The target is a C40 family peptidase, or possibly one domain of it. The site on it is mostly loops: P16 to G21, Q25, T73, Y74 and S95 to A97 in the sequences below, alongside strand residues S79, H80 and G98 and the helix residue Y109.

Target sequence: MASAIINTAKSYLNVPYVWGGTSVQGFDCSGFIQYVYGKHGVTLPRVTSDQYNAGTAISKSSLKPGDLVFFETYKPGASHVGIYLGNNQFIHASSGAGKVIISNLTSTYYTEHYIGSRRVLK

Starting nanobody (VHH): QVQLVESGGGLVQAGGSLRLSCAASGITLSTYVMGWYRQAPGKERELVAGINRSGSAAYYADSVKGRFTISRDNAKNTVYLQMNSLKPEDTAVYYCAALRLDYPLGLYWGQGTQVTVSS

Predicted complex (target, then binder):
Amino acid sequence: MASAIINTAKSYLNVPYVWGGTSVQGFDCSGFIQYVYGKHGVTLPRVTSDQYNAGTAISKSSLKPGDLVFFETYKPGASHVGIYLGNNQFIHASSGAGKVIISNLTSTYYTEHYIGSRRVLK
Amino acid sequence: QVQLVESGGGLVQAGGSLRLSCAASGITLSTYVMGWYRQAPGKERELVAGINRSGSAAYYADSVKGRFTISRDNAKNTVYLQMNSLKPEDTAVYYCAALRLDYPLGLYWGQGTQVTVSS
């Protein structure tokens, strides 16, 4: 299941970031998550803060590919989300980059802003 | 120092059209994702339309699809909202926003322009 979700997520690399976006024409961060997991029968909430309450809390040291990683960015609480790929990488719709990209979880910014992870797959 | 200034609002009859503009100074809009929001009295601010950095992709709220068009001219540092077939329900203050919501962080709002649609 995780491999299939990750392959789907990677197929949307470079899809534009559009605020409010929930389709292959453009995604925002939580819309990307909802769309990718929804294609595999996993229903997730629309809003990042609600996604942060989905599934089971996972420590950073226990991350597996397919887990959701959450950050505090433009507002208090969980405000940005991505899909962990393994090897300290995650895929996400980034408004800063303007598109879906892969970033490093160990970068200074994402290390400082990381707030938690959720496992939504069995 | 950063300013987003909306213009083009006003009073219009139902079925009419308005074009809103949002001109920026102090930032370069081409590195920002842009959006138009609106807020009617007693309601929360809602996203109306969004546009990616290049202008090649857009999002529209269901209530405005087919009637509103967002566009941008990065050379003029300006974003637009063309509003056609206006309804009284479209009456609100319209705000533009420049958005980088992850890295590098930047979120700027305009002061708003009033749109009033009479029946």

Both chains are numbered sequentially, without an antibody numbering scheme. All structures and binding effects here are computed estimates that experiments would have to confirm. Each mutant was compared with the parent sequence, meaning the best design up to that point, and all changes were in the nanobody.

N52->F in CDR2 with P104->S in CDR3 was far inferior by the score. N52 had rested against target P16, while P104 only grazed target G96. The mutant had no reliable pose, so the effects of a bulky ring and a lost proline could not be separated.

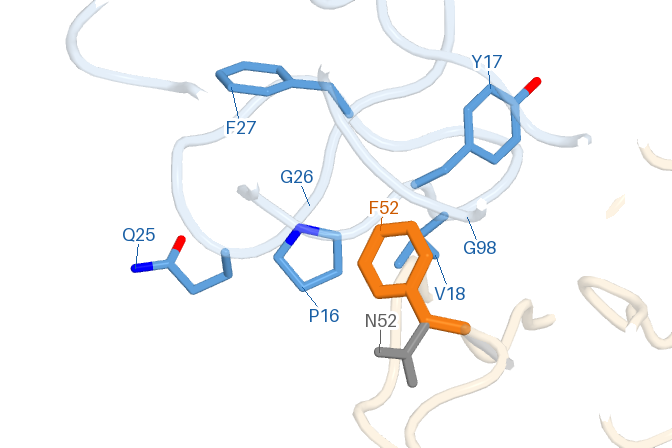
N52->F laid onto the parent pose near target P16, Y17 and V18, with the old side chain gray, the new one orange and target residues blue. Throughout, dashed lines are the polar contacts of just the one model drawn; the text goes by what most predictions agree on, which may be fewer bonds.

With L99->D and L101->H in CDR3, predicted affinity was much lower. L99 had packed against target W19, and L101 against W19 and Y74. No dependable pose emerged, perhaps because polar side chains suited these aromatic surfaces poorly.

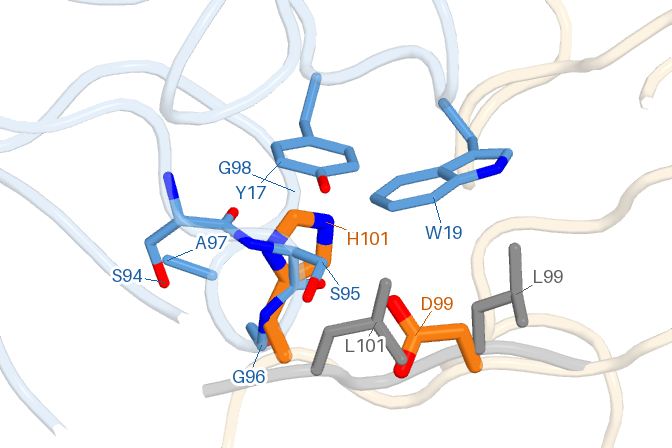
L99->D and L101->H laid onto the parent pose near target Y17, W19 and S95.

V33->I in CDR1 lowered predicted affinity. Isoleucine kept valine's contacts with target Y17 and S95 and also reached W19. The added contact does not explain the decline, though the extra carbon may have crowded the site.

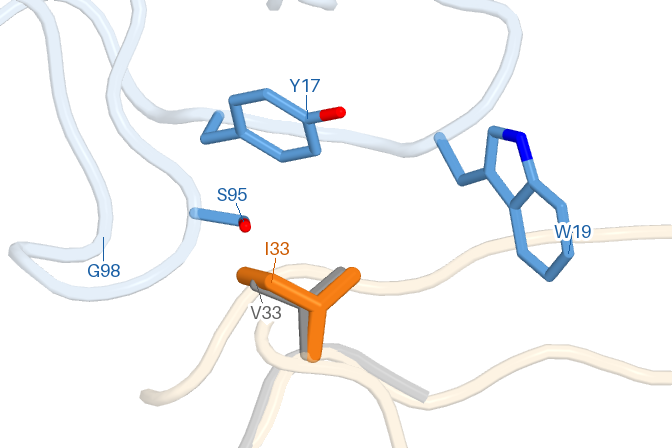
V33->I beside target Y17, W19 and S95.

A58->S and Y59->F in CDR2, with Y103->F in CDR3, left the score about level, and the parent sequence stayed. Position 58 still skimmed target V18, while the phenylalanines lay against target G20 and Y109 as the tyrosines had. Neither tyrosine hydroxyl seemed to matter much.

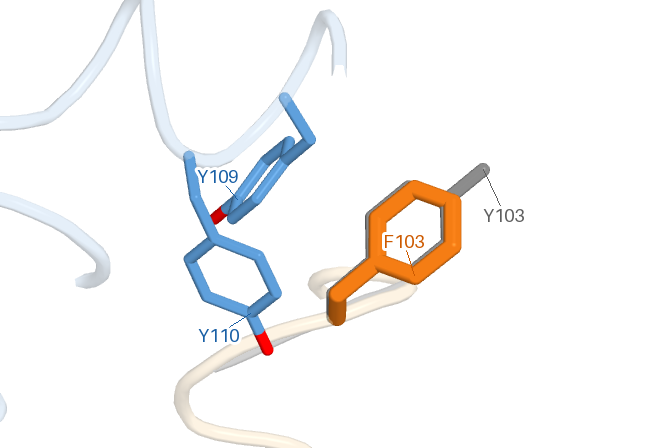
Y103->F beside target Y109 and Y110.

The mutant carrying Y59->H and D102->G was superior by the score and became the parent sequence. H59 retained the packing on target G20, extended it to G21 and hydrogen-bonded to the G20 backbone. Glycine gave up the hydrogen bonds that D102 had made with target S94, S95, G96 and Y110, and only brushed Y109.

Neighboring contacts shifted too. Nanobody A97 met target W19, and L99 gained target Y74 and S95, while V33 left S95, R100 eased off G96 and L101 left W19. The histidine's bond or a resettled CDR3 could explain the gain, but neither change was tested alone.

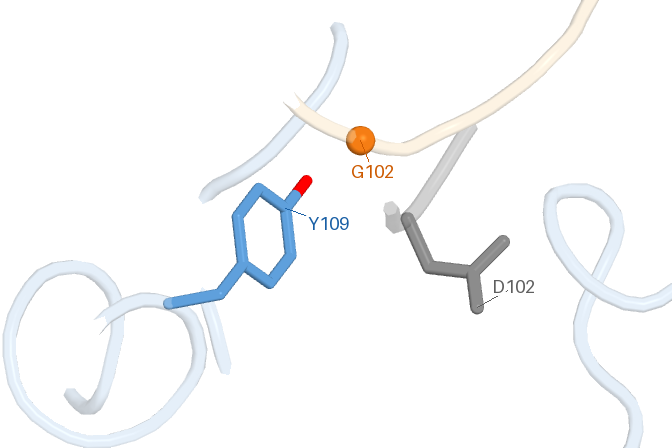
D102->G near target Y109, with the old nanobody laid onto the new pose.

L99->F made predicted affinity much lower. Leucine had nestled among target W19, Y74 and S95, and with phenylalanine the complex could not be placed reliably. The larger, rigid ring probably did not fit there.

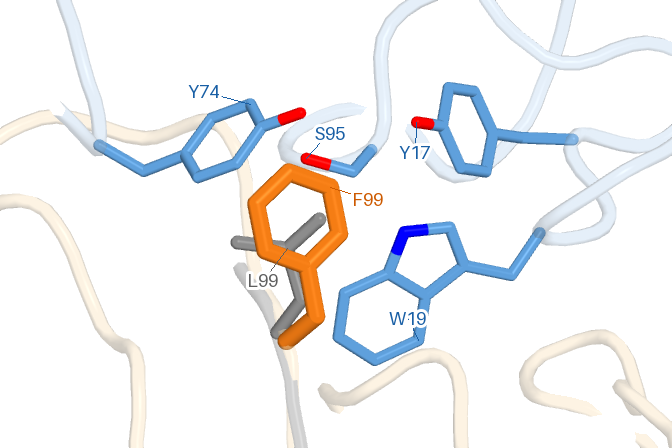
L99->F laid onto the parent pose among target Y17, W19, Y74 and S95.

Pairing L99->Q with L101->R gave a far inferior score and no trustworthy pose. Besides replacing the leucine against target W19, this put a long, positive side chain where L101 had packed against target T73, Y74 and H80.

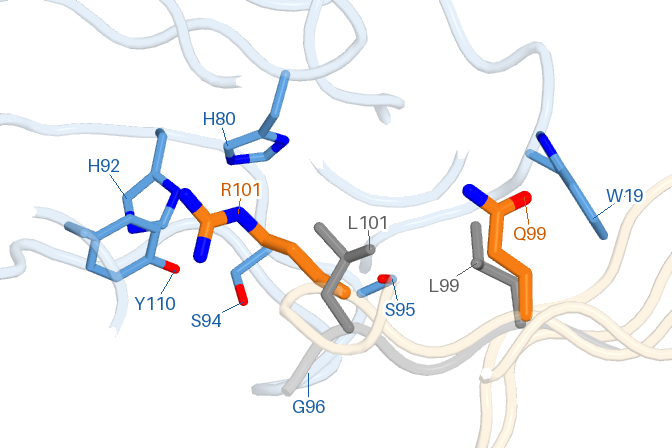
L99->Q and L101->R laid onto the parent pose near target W19, H80 and S95.

For L99->Q alone, predicted affinity was lower. Glutamine still touched target W19, Y74 and S95 and added a hydrogen bond to Y17, and V33 regained target S95. However, framework Y37 lost its hydrogen bond to target W19. An amide was apparently a poor trade for leucine here, and the milder decline suggests that arginine had added harm in the previous mutant.

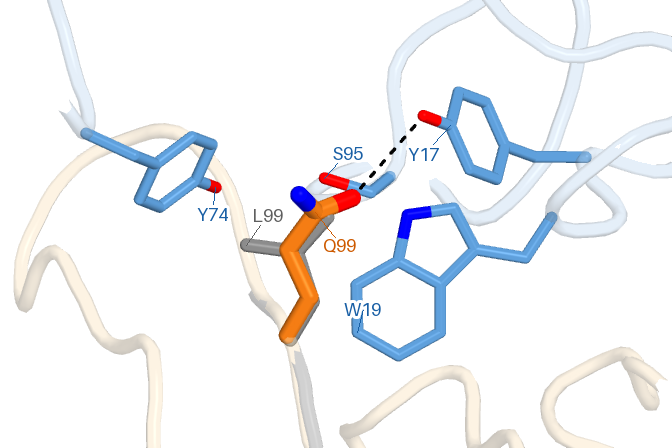
L99->Q among target Y17, W19, Y74 and S95.

A98->L in CDR3 was far inferior by the score. Alanine had made only slight contact with target W19, yet the mutant lacked a credible pose. Leucine may have crowded the tryptophan or disturbed the base of the loop.

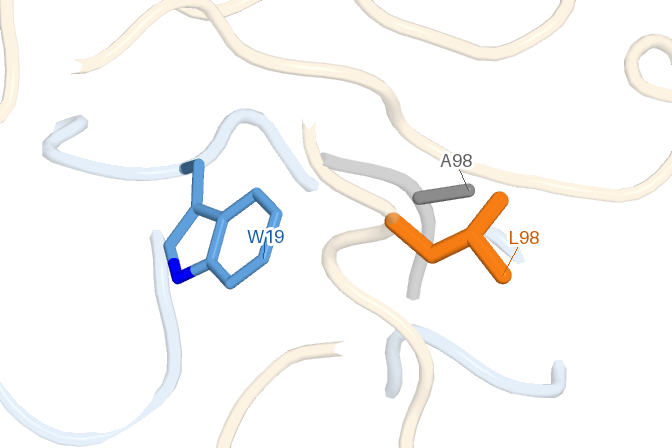
A98->L laid onto the parent pose beside target W19.

Predicted affinity was also much lower with N52->L, and the pose was uncertain. Together with the earlier phenylalanine mutant, this suggested that the spot against target P16 needed asparagine's compact shape or its polarity.

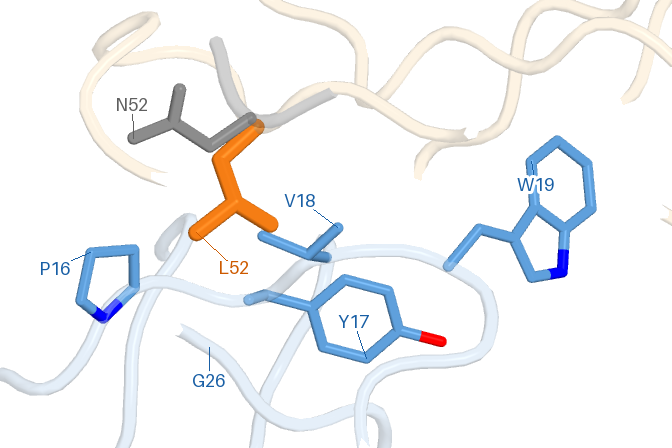
N52->L laid onto the parent pose near target P16, Y17 and V18.

R53->F in CDR2, combined with R100->L and L101->I in CDR3, proved far inferior by the score. F53 lay against target G96 and G98 but could not make arginine's hydrogen bonds to the backbone of target G96 and A97. Position 100 remained marginal. I101 kept its backbone bond to target S95 but traded packing on H80 for S95, and Y103 came off target Y109. The lost arginine bonds were a plausible cause, though not an isolated one.

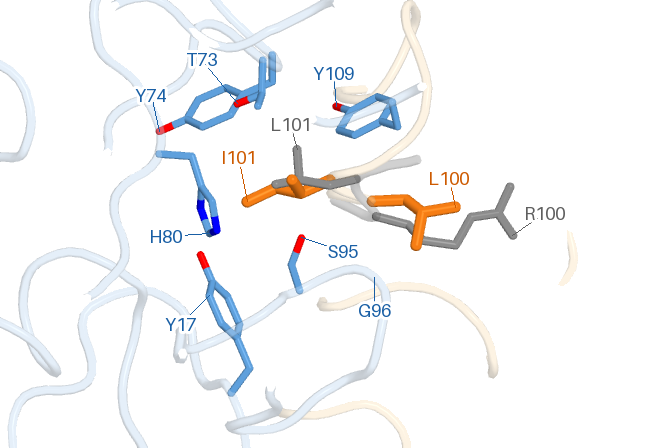
R100->L and L101->I near target T73, Y74, H80 and S95.

L99->T with Y103->N gave much lower predicted affinity. Y103 had packed against target Y109 and hydrogen-bonded to E112. No reliable pose showed the new contacts, but shortening both side chains may have left the target's aromatic rings poorly covered.

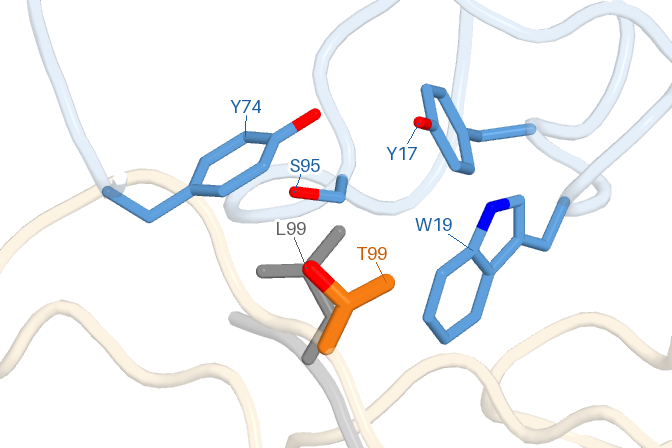
L99->T near target Y17, W19, Y74 and S95.

The combination of N52->Q, L99->F and L101->F was far inferior by the score, with no settled pose. It enlarged the residues facing target P16, W19 and H80. Since L99->F alone had done similar damage, little could be learned about the other changes.

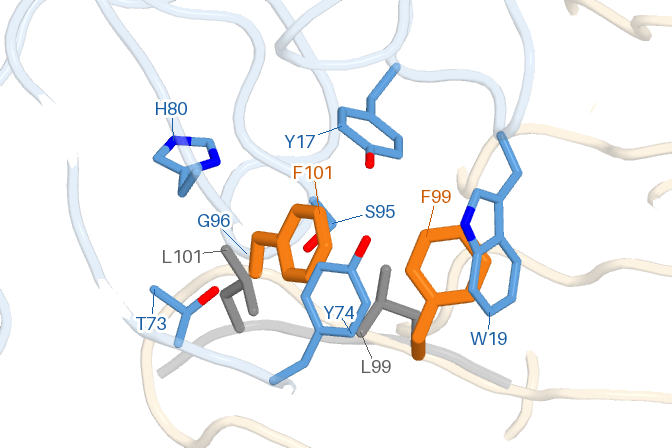
L99->F and L101->F laid onto the parent pose near target W19, Y74 and H80.

A57->H in CDR2 raised predicted affinity and was carried forward. Histidine kept alanine's contact with target P16 and reached Q25 as well. This edge of the site apparently had room for a ring that covered more surface.

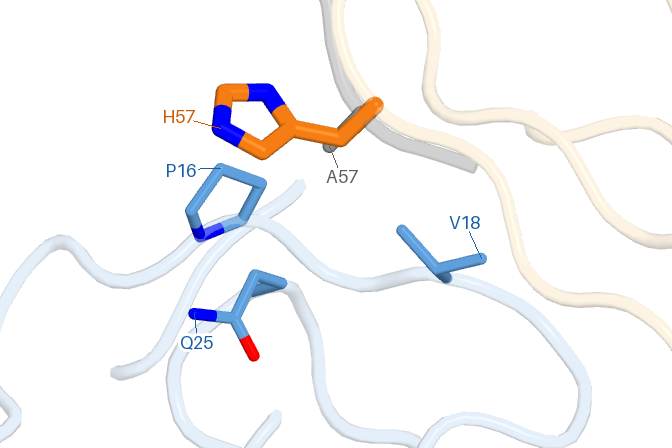
A57->H beside target P16, V18 and Q25.

With L101->E, Y103->L and L105->Q, all in CDR3, the mutant was superior by the score and became the parent sequence. L101 had packed against target T73 and H80, with a backbone bond to S95. Glutamate preserved these contacts, touched Y74 and added hydrogen bonds to T73, H80 and S95.

Meanwhile, L103 only grazed target Y109 and lost the tyrosine's bond to E112, and Q105 no longer held target T73 and Y74. A carboxylate among hydroxyl and imidazole groups was the likeliest source of the gain, although it was never tested alone.

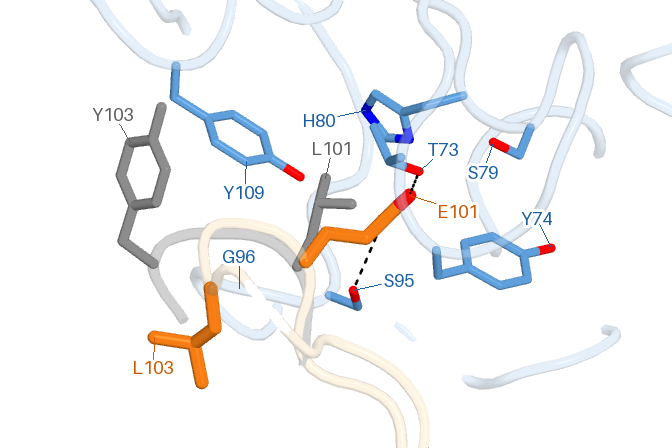
L101->E and Y103->L near target T73, H80, S95 and Y109.

R53->S, G102->S and L107->M together made predicted affinity much lower. S53 lost arginine's steady contacts with target G96, A97 and G98. S102 skimmed target G96 and Y109 without glycine's backbone bond to Y109, while M107 in CDR3 packed against target W19 and Y74 as leucine had. E101 gained contacts with target S95 and Y109 but lost its bond to T73. Losing R53 was again a likely contributor.

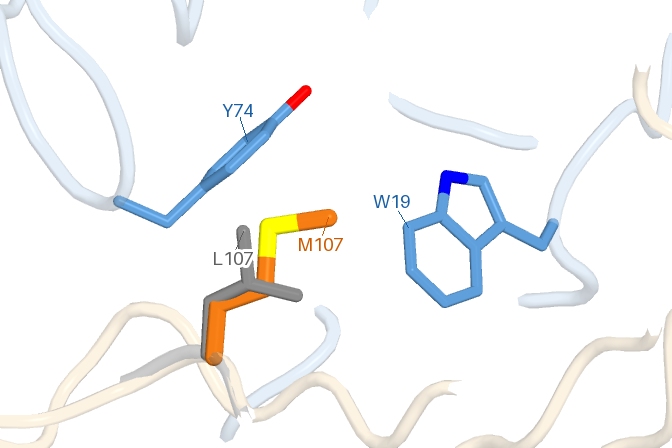
L107->M beside target W19 and Y74.

The best design carried A57->H, Y59->H, L101->E, D102->G, Y103->L and L105->Q. It was far superior to the start by the score, and its interface was modelled with confidence.

Final sequence: QVQLVESGGGLVQAGGSLRLSCAASGITLSTYVMGWYRQAPGKERELVAGINRSGSHAHYADSVKGRFTISRDNAKNTVYLQMNSLKPEDTAVYYCAALREGLPQGLYWGQGTQVTVSS

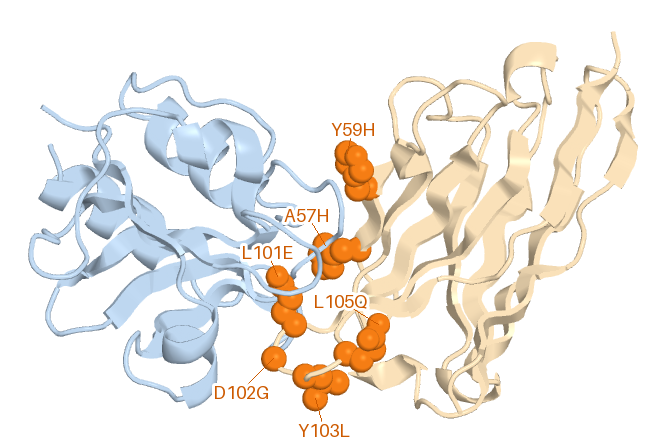
The final complex, with the target pale blue, the nanobody pale orange and side chains that differ from the start as orange spheres.

For this target, the predictions favored a close-fitting, largely nonpolar surround for W19, supplied by nanobody Y37, L47, A97, L99 and L107, with Y37 adding a hydrogen bond. Leucine was preferred at 99, where aromatic and polar replacements fared worse. The predictions also favored keeping V33, N52 and A98 rather than enlarging them.

Around that patch, they favored histidine at 57 against target P16 and Q25. Evidence from combined changes also supported histidine at 59 by the target G20 backbone, arginine at 53 by the target G96 and A97 backbone, glutamate at 101 among target T73, H80 and S95, and glycine at 102. The main things to avoid were added bulk or polarity beside W19 and the loss of R53, and an extra contact did not by itself mean higher predicted affinity.